Designing a minibinder against competence protein CoiA

The target is competence protein CoiA from Pseudidiomarina, possibly a single domain of it: MEAFATDIETGRTIHISNALNSKNYICKVCGTQLFPIMGTVKKRHFRHKSLKKHQHRINGETRLHREAKRILEFFKLVELPDQLGPAELEYVQLEKSHIRGPHVIRPDVTARVGSQEIFIEIKVTHAVSEYKRDRLLAFNIDTIEIDLSMYVGRTTLSEHDLQMAVIFDARRTFVHRRGIHLFPRLTSRLYHFWNKLRGLLKPRRPMKFQDRDPDSGQSYWNFG

The starting minibinder is: MTNLEFIKEFLEPGRKTPQGQFIYQQITAYLRDAESDEERAERAEAVAELLREYPPPLIRLFQ

Backbone model:
């Protein structure tokens, strides 16, 4: 049930209490027409003309969020924020529940970098709960947010581009940093290697679909 | 030895580790996405040069 809609003519956000049957409204998320339902029996709300497009958008964001977690779980590698460099992840657990007194939280990813536990949160939309953010702070564990919002709806995003985005390229920040402790550092040579590799691989064209991938046994190495 | 052969032999042992597999998959896609044999050879040369500058410890990135 939507309490808010966008007025097509003004672009302004309108609460259902201010809605008019004579005006045209759209959903900010999917762009589908919204109808104000303003009877006296049921709770007033905006109703989608069709939920199909809205549901498809939500399903796509869910897949992106899920795939990002799988990338971190499989490759066990992430660039830390603030130019701290790439780090190896150990003991990666997805959607692990943590309990500390009355507080419960389930980060997208729980892992260890050296001796330090970290949480990683994948942002796809601005729908990340403020409630979850407040609870992350209460646990006082280094927490990284990786922002994939710029990758939503890309039609040309290859699997390898998504891997690179999650591990290195997408904007990332500490939501919470526990003191000034240091993470294990890469040597200068390894740090420069990763920087050079990232520079070499950009720009890449999206991978075209092929019958076989390197991991399926197809020999890409017989190019000549 | 061609650059492609060098790259394949260089990367193969690292496929046992998650980070080496990441490097393998990214480089393989980069070479595959070349639009011509000439472009692919140029990409292979650039990759081979990078790998020669940063030899085998790359398989174990965090030692």
């Amino acid at each position: 049930m939507e309490a808010f809609a966008t007025d097509i003519e003004t672009g302004r956000t309108i609460h259902i209490s201010n809605a008019l049957n004579s005006k045209n409204y759209i959903c900010k998320v999917c762009g589908t027409q919204l109808f104000p339902i303003m009877g006296t029996v049921k709770k007033r709300h905006f109703r989608h003309k069709s939920l199909k497009k809205h549901q498809h958008r939500i399903n796509g964001e869910t897949r992106l969020h899920r795939e990002a977690k799988r990338i971190l779980e499989f490759f066990k590698l992430v660039e830390l924020p603030d130019q701290l460099g790439p780090a190896e992840l150990e003991y990666v657990q997805l959607e692990k529940s943590h309990i500390r007194g009355p507080h419960v939280i389930r980060p997208d990813v729980t892992a260890r970098v050296g001796s330090q536990e970290i949480f990683i949160e994948i942002k796809v939309t601005h729908a990340v709960s403020e409630y979850k953010r407040d609870r992350l702070l209460a646990f006082n564990i280094d927490t990284i947010e990786i922002d994939l919002s710029m990758y939503v709806g890309r039609t040309t995003l290859s699997e390898h581009d998504l891997q690179m985005a999650v591990i290195f390229d997408a904007r990332r920040t500490f939501v919470h940093r526990r003191g000034i402790h240091l993470f294990p550092r890469l040597t200068s040579r390894l740090y420069h290697f990763w920087n050079k590799l990232r520079g070499l691989l950009k720009p890449r064209r999206p991978m075209k679909f092929q019958d076989r991938d390197p991991d399926s046994g197809q020999s890409y190495w017989n190019f000549g | 030895m061609t650059n492609l052969e060098f790259i394949k032999e260089f990367l193969e042992p690292g496929r046992k580790t998650p980070q080496g597999q990441f490097i393998y998959q990214q480089i393989t896609a980069y070479l595959r996405d070349a639009e011509s044999d000439e472009e692919r050879a140029e990409r292979a040369e650039a990759v081979a040069e990078l790998l020669r500058e940063y030899p085998p410890p790359l398989i174990r990135l965090f030692q």

All structures and binding outcomes here are computed predictions, not laboratory measurements.

With the starting design as the baseline, what does Ala29Gly/Arg32Ile do, given that binder Ala29 rests against target His160 and binder Arg32 only grazes target His160 and Tyr220?

The candidate is predicted to be harmless but no better, so the baseline stays. Gly29 hardly reaches His160, and Ile32 has no steady contact. The binder shifts and its Gln26 settles against His160, which may make up for the missing methyl group.

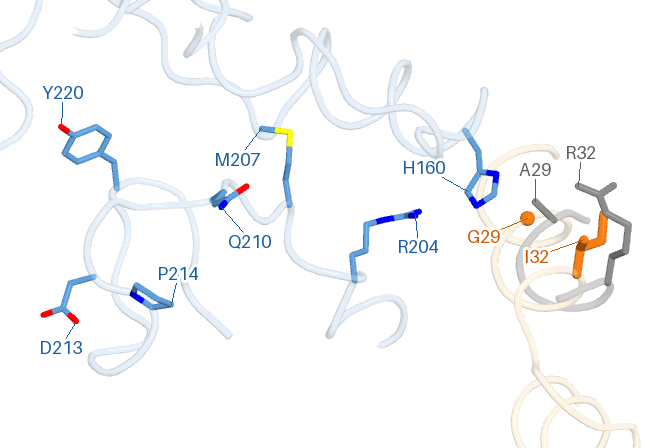
Arg32Ile and Ala29Gly are shown near target His160 and Tyr220, with old side chains in gray, new ones in orange and target residues in blue. Only one of the repeated predictions is pictured each time, with dashes for its possible hydrogen bonds; the text follows the consensus of the predictions, so the two can differ.

Binder Gln25 lies against target Phe75 and hydrogen-bonds to target Gln163, while binder Glu53 brushes target Arg189 and Lys196. How does Gln25Asp/Glu53Leu fare?

It is predicted to be very harmful. Asp25 loses the hydrogen bond and most of the Phe75 contact, and Leu53 finds no partner. Unlike an amide, a carboxylate cannot donate a hydrogen bond, which may matter beside Gln163, though either edit could be responsible.

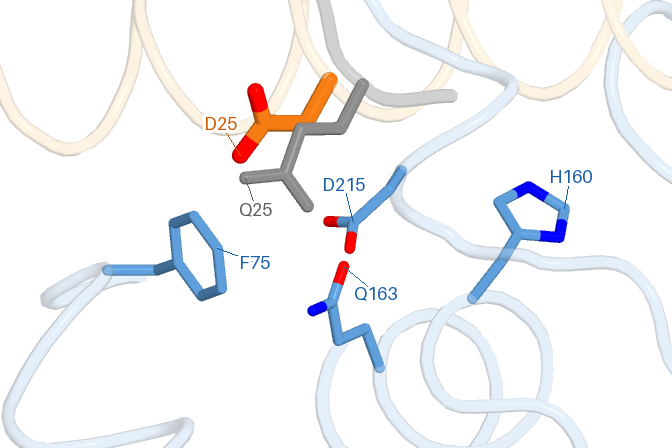
Gln25Asp is shown with target Phe75, His160 and Gln163.

What follows from Tyr24Thr/Leu51Gln, when binder Tyr24 both leans on and hydrogen-bonds to target Trp221, and binder Leu51 just reaches target Phe193?

This pair is predicted to be harmful. Neither new residue holds a contact, and binder Leu50 slips off target Lys196 and Leu197. Threonine is probably too short to reach the tryptophan, although the polar glutamine may share the blame.

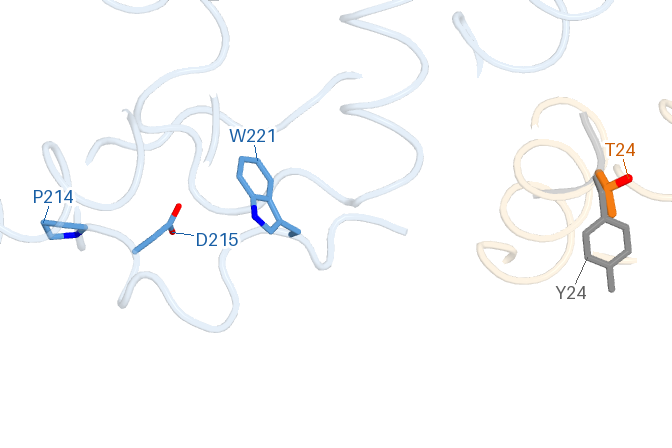
Tyr24Thr appears beside target Pro214, Asp215 and Trp221.

Binder Phe22, on the second helix, sits among target Phe75, Leu77, Gln163, Met164, Ile167, Phe168 and Trp194, and binder Glu35, in a loop, forms a salt bridge with target Arg205. What does Phe22Ala/Glu35Gln do?

The edits are predicted to be very harmful, and the binder can no longer be placed with confidence. Alanine would leave a largely hydrophobic pocket empty, and glutamine would remove the charge pairing. The pocket seems the larger loss, but the effects are not separated.

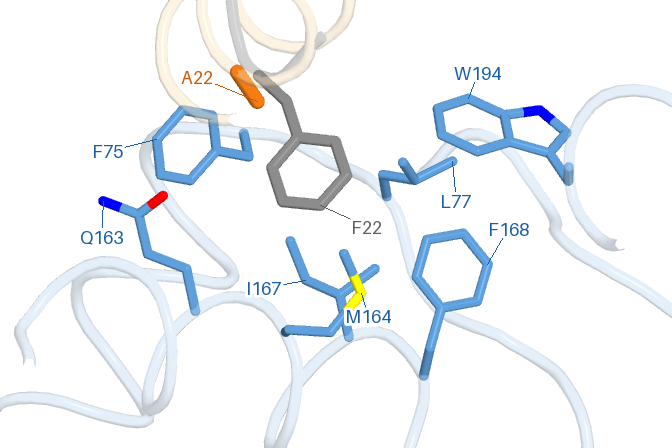
Phe22Ala, laid onto the earlier pose, is shown among target Phe75, Leu77, Met164, Ile167, Phe168 and Trp194.

On the binder's third helix, Leu51 grazes target Phe193 and Tyr54 lies across target Arg189, His192, Phe193 and Lys196. How does Leu51Phe/Tyr54His compare?

It is predicted to be harmless, with no gain to carry forward. His54 keeps only Phe193, which Phe51 now also presses against, while binder Thr28 and Leu31 pick up target Trp221 and Tyr220, respectively. Gains and losses plausibly cancel.

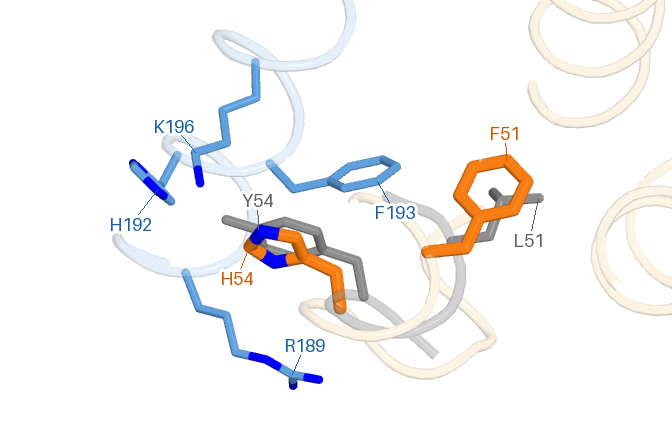
Tyr54His and Leu51Phe are shown with target Arg189, His192, Phe193 and Lys196.

What about Gln21Arg/Arg32Tyr, where binder Gln21 rests on target Phe74 and binder Arg32 skims target His160 and Tyr220?

The combination is predicted to be very harmful. Arg21 still meets Phe74 and Tyr32 holds nothing, so the edited sites explain little. Binder Gln19, however, loses its contact with target Glu88 and its hydrogen bond to the backbone of target Lys76, suggesting an indirect cost.

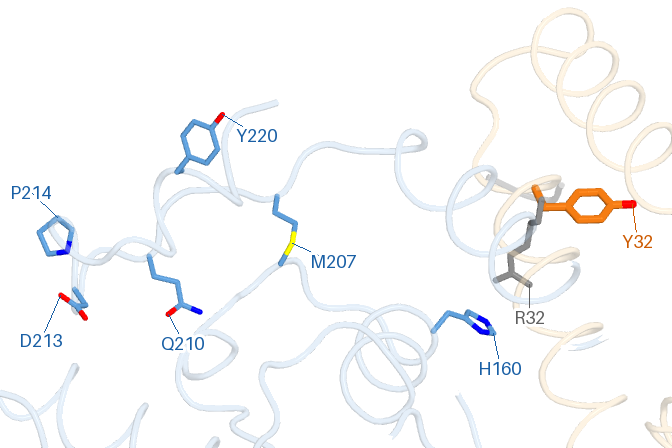
Arg32Tyr is drawn near target His160, Met207 and Tyr220.

Binder Val47 touches target Leu200, and binder Leu61 touches target Trp194. What happens with Val47Thr/Leu61Lys?

This candidate is predicted to be very harmful and has no reliable bound arrangement. Both edits bring polar groups to hydrophobic partners. Burying a lysine charge beside Trp194 could be especially costly, but there are no dependable contacts to confirm it.

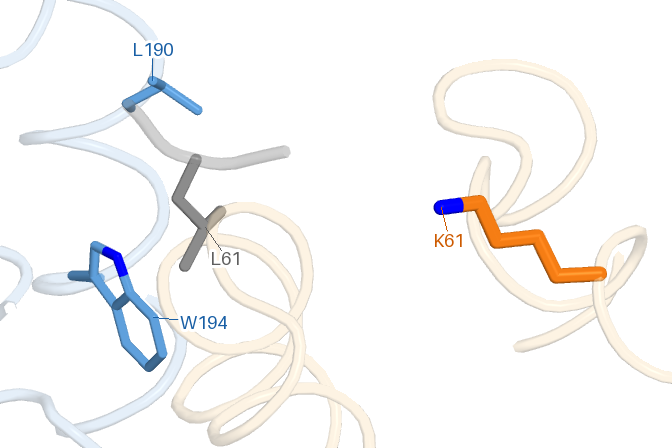
Leu61Lys, laid onto the earlier pose, appears with target Leu190 and Trp194.

How does Leu4Asn/Leu50Gly fare, given that binder Leu4 brushes target Trp221 and binder Leu50 nestles against target Phe193, Lys196 and Leu197?

It is predicted to be very harmful. Asn4 has no steady partner, and Gly50 scarcely reaches Phe193 and Lys196. The binder shifts, breaking hydrogen bonds from its Gln25 and Gln26 to target Gln163 and His160, respectively. Glycine removes a hydrophobic side chain and tends to loosen helices, either of which could unseat the binder.

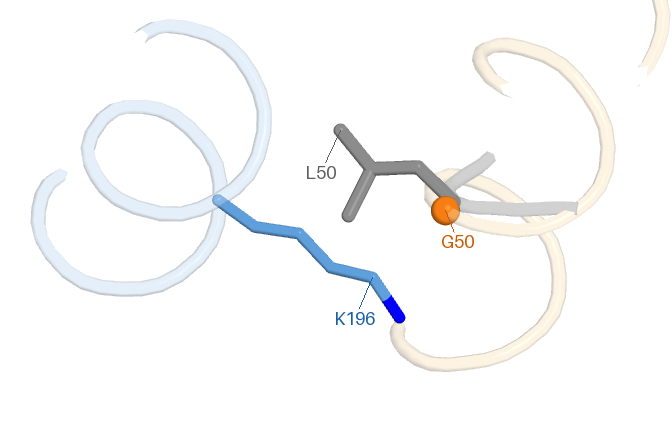
Leu50Gly is shown beside target Lys196, with the old binder laid onto the new pose.

Binder Gln25 contacts target Phe75 and hydrogen-bonds to target Gln163, and binder Val47 rests on target Leu200. What does Gln25Asn/Val47Ala do?

The pair is predicted to be helpful, and both edits enter the baseline. Asn25 keeps the Gln163 bond without the Phe75 contact, Ala47 only grazes Leu200, and binder Gln26 gains packing against target His160. Smaller side chains may let the binder seat better, though neither edit can be credited alone. The contrast with Asp25 suggests that a neutral amide suits this site.

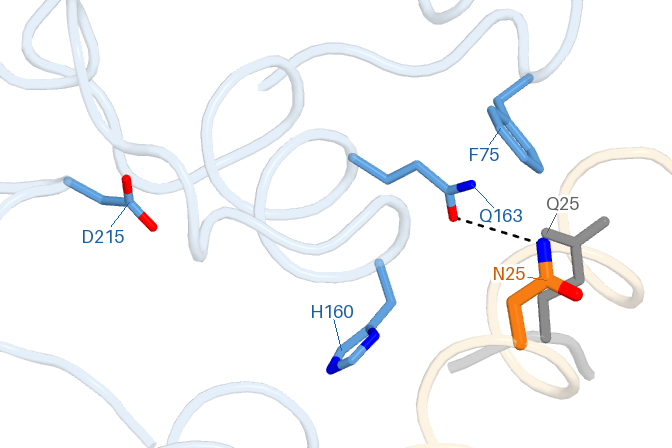
Gln25Asn is shown with target Phe75, His160 and Gln163.

In this baseline, binder Tyr54 leans only on target Phe193, and binder Pro56 has no steady contact. What comes of Tyr54Leu/Pro56Gln?

The edits are predicted to be harmless, leaving the baseline as it is. Leu54 retains Phe193, Gln56 stays free, and a shift brings binder Lys8 and Thr28 against target Trp221. As with histidine earlier, keeping the Phe193 contact may be enough for position 54 to break even.

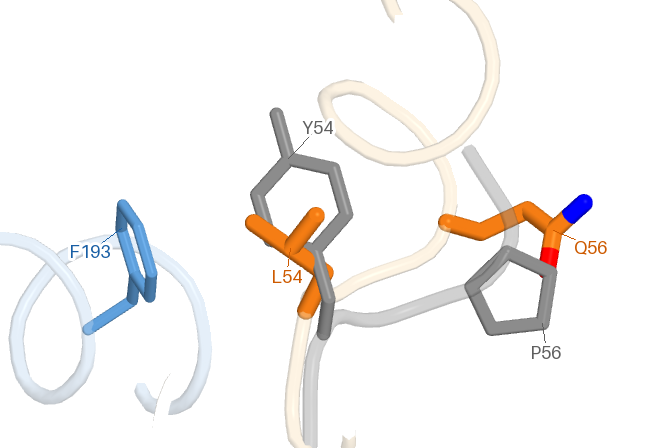
Tyr54Leu and Pro56Gln appear with target Phe193, with the old binder laid onto the new pose.

Binder Tyr30 spans target Leu200 and Leu201, while binder Ala46 just reaches Leu200. How does Tyr30Val/Ala46Ile compare?

This pairing is predicted to be very harmful. Val30 keeps only Leu201, Ile46 makes no lasting contact, and binder Asp33 loses its hydrogen bond to target His160. Valine is probably too short to cover both leucines, and both new side chains branch near the backbone, which may strain their helices.

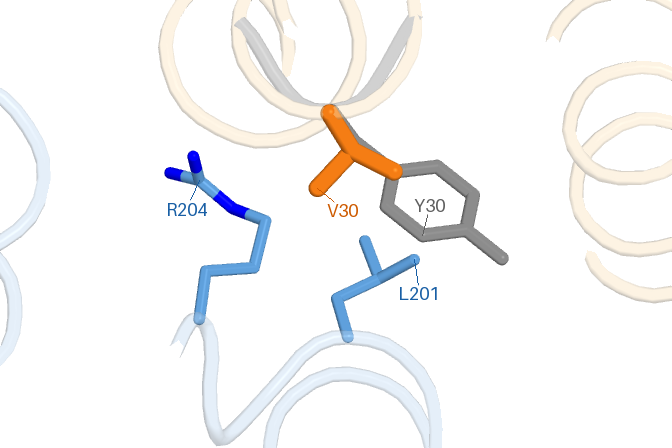
Tyr30Val is shown near target Leu201 and Arg204, with the old binder laid onto the new pose.

What does Gln21Phe/Ile23Tyr do, now that binder Gln21 rests on target Phe75 and binder Ile23 on target Phe193 and Trp194?

It is predicted to be very harmful despite making more contacts. Phe21 adds target His15 and Phe74, while Tyr23 adds target Leu197 and a hydrogen bond to Trp194. The contacts do not explain the result, though crowding by the larger rings is possible.

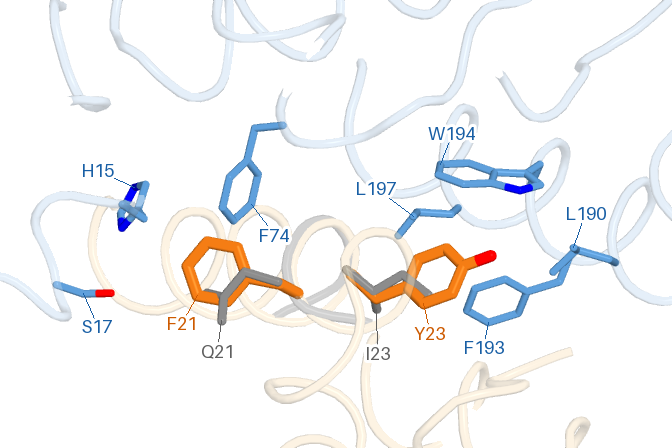
Ile23Tyr and Gln21Phe appear with target His15, Phe74, Phe193, Trp194 and Leu197, with the old binder laid onto the new pose.

With binder Ile23 against target Phe193 and Trp194, and binder Ala29 against target His160, what follows from Ile23Leu/Ala29Leu?

The candidate is predicted to be harmful. Leu23 trades Trp194 for target Leu197. Leu29 still touches His160, but binder Gln26 and Asp33 lose their hydrogen bonds to it. Isoleucine's shape may suit the aromatic pair better, or the bulkier Leu29 may push its neighbors away from the histidine.

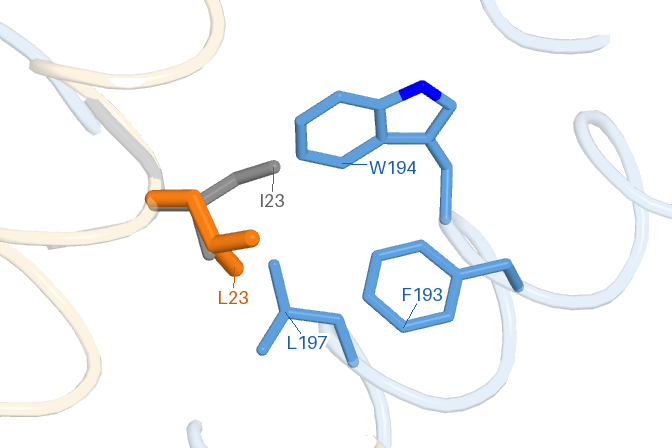
Ile23Leu is shown with target Phe193, Trp194 and Leu197, with the old binder laid onto the new pose.

Binder Gln26 lies against target His160, Met164 and Leu201 and hydrogen-bonds to target Gln163 and the His160 backbone. Binder Asp33 also bonds to His160. How does Gln26Asn/Asp33Glu fare?

Although conservative, the edits are predicted to be very harmful. Asn26 still touches Leu201 and bonds to His160, but loses Met164, Gln163 and the backbone bond. Glu33 has no steady partner. Since the functional groups are unchanged, side-chain length likely matters at one or both sites.

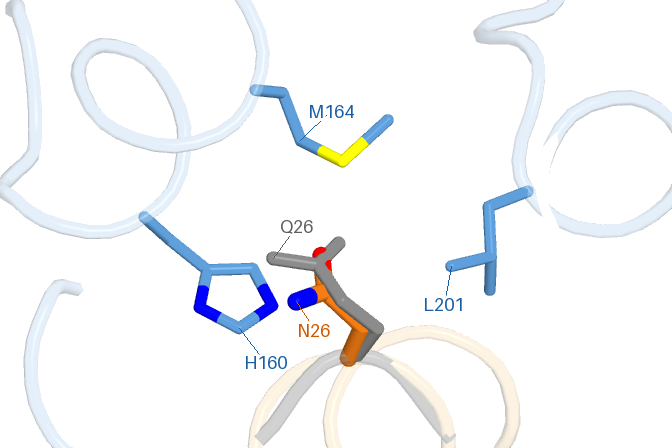
Gln26Asn appears with target His160, Met164 and Leu201, with the old binder laid onto the new pose.

What happens with Ile23Asp/Leu58Tyr, where binder Ile23 meets target Phe193 and Trp194, and binder Leu58 meets target Leu190 and Phe193?

The result is predicted to be very harmful, with no trustworthy placement of the binder. Aspartate would press a charge against aromatic rings, and tyrosine may be too large for the leucine's space. Either could disrupt this hydrophobic patch.

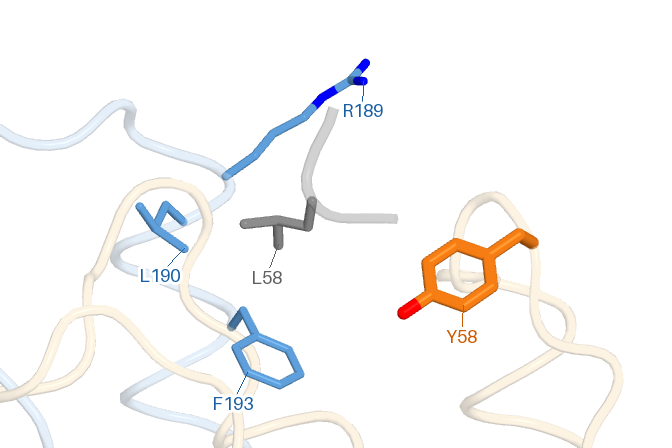
Leu58Tyr, laid onto the earlier pose, is shown with target Arg189, Leu190 and Phe193.

Binder Tyr54 rests on target Phe193, and binder Pro57 has no lasting contact. What does Tyr54Phe/Pro57Ala do?

Together they are predicted to be helpful, and both join the baseline. Phe54 reaches target His192 and Lys196 as well as Phe193, Ala57 meets target Arg189 and Leu190, and binder Leu61 gains target Trp194. Removing a hydroxyl and a helix-distorting proline may let the third helix lie more closely along the target.

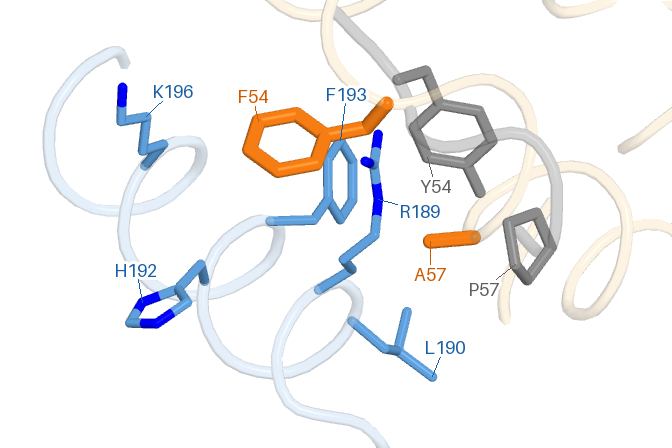
Tyr54Phe and Pro57Ala are shown with target Arg189, Leu190, His192, Phe193 and Lys196.

How does Arg40Tyr/Phe54Tyr compare, when binder Arg40 has no steady contact and binder Phe54 touches target His192, Phe193 and Lys196?

It is predicted to be harmful. Tyr40 makes no steady contact either. Tyr54 keeps Phe193 and adds target Arg189 but gives up His192 and Lys196, and binder Leu61 loses target Trp194. This suggests that the ring fits better without a hydroxyl, though an effect of Arg40Tyr cannot be excluded.

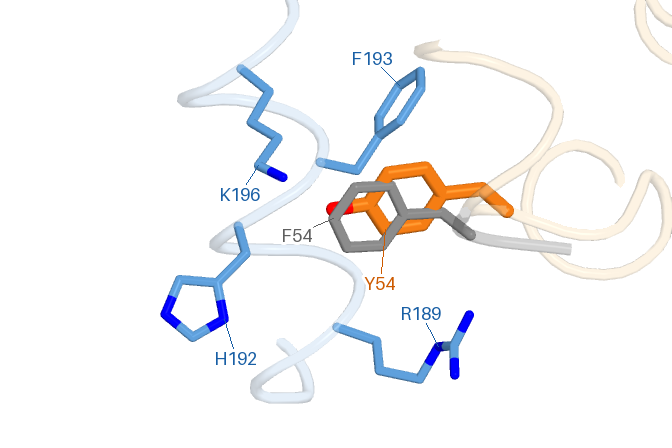
Phe54Tyr appears with target Arg189, His192, Phe193 and Lys196.

The best design overall carries Gln25Asn/Val47Ala/Tyr54Phe/Pro57Ala and is predicted to be far better than the start, with a confidently modelled interface. Its sequence is: MTNLEFIKEFLEPGRKTPQGQFIYNQITAYLRDAESDEERAERAEAAAELLREFPPALIRLFQ

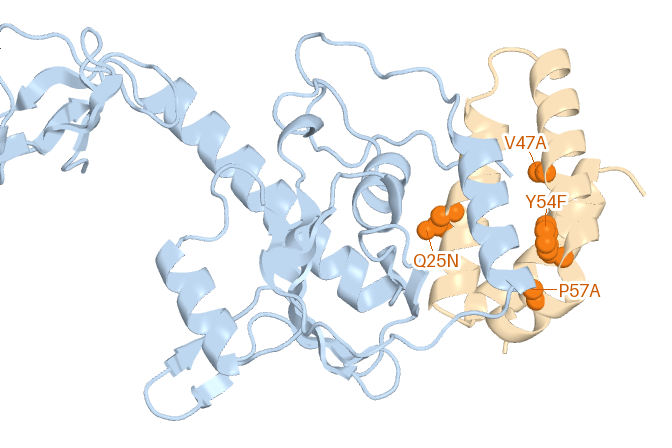
The whole final complex shows the target in pale blue and the binder in pale orange, with side chains that differ from the start as orange spheres.

The predictions favor a binder whose second and third helices cover the target's hydrophobic surface. On the second, Phe22 fills the pocket around target Phe75, Met164, Phe168 and Trp194, Ile23 fits against target Phe193 and Trp194, and the large ring of Tyr30 spans target Leu200 and Leu201. Beside these, polar side chains of suitable length are favored: binder Asn25 for target Gln163, and binder Gln26 and Asp33 for target His160. Binder Glu35 keeps its salt bridge to target Arg205.

On the third helix, the predictions favor nonpolar Leu50, Phe54, Leu58 and Leu61 along the target helix bearing Phe193 and Trp194, with small alanines at 47 and 57. They disfavor stripping the large hydrophobic side chains at 22, 30 and 50, putting charge at 23, 25 or 61, replacing Gln21 or Ile23, and resizing Gln26 and Asp33. Because every candidate pairs its edits, these preferences for single positions remain inferences.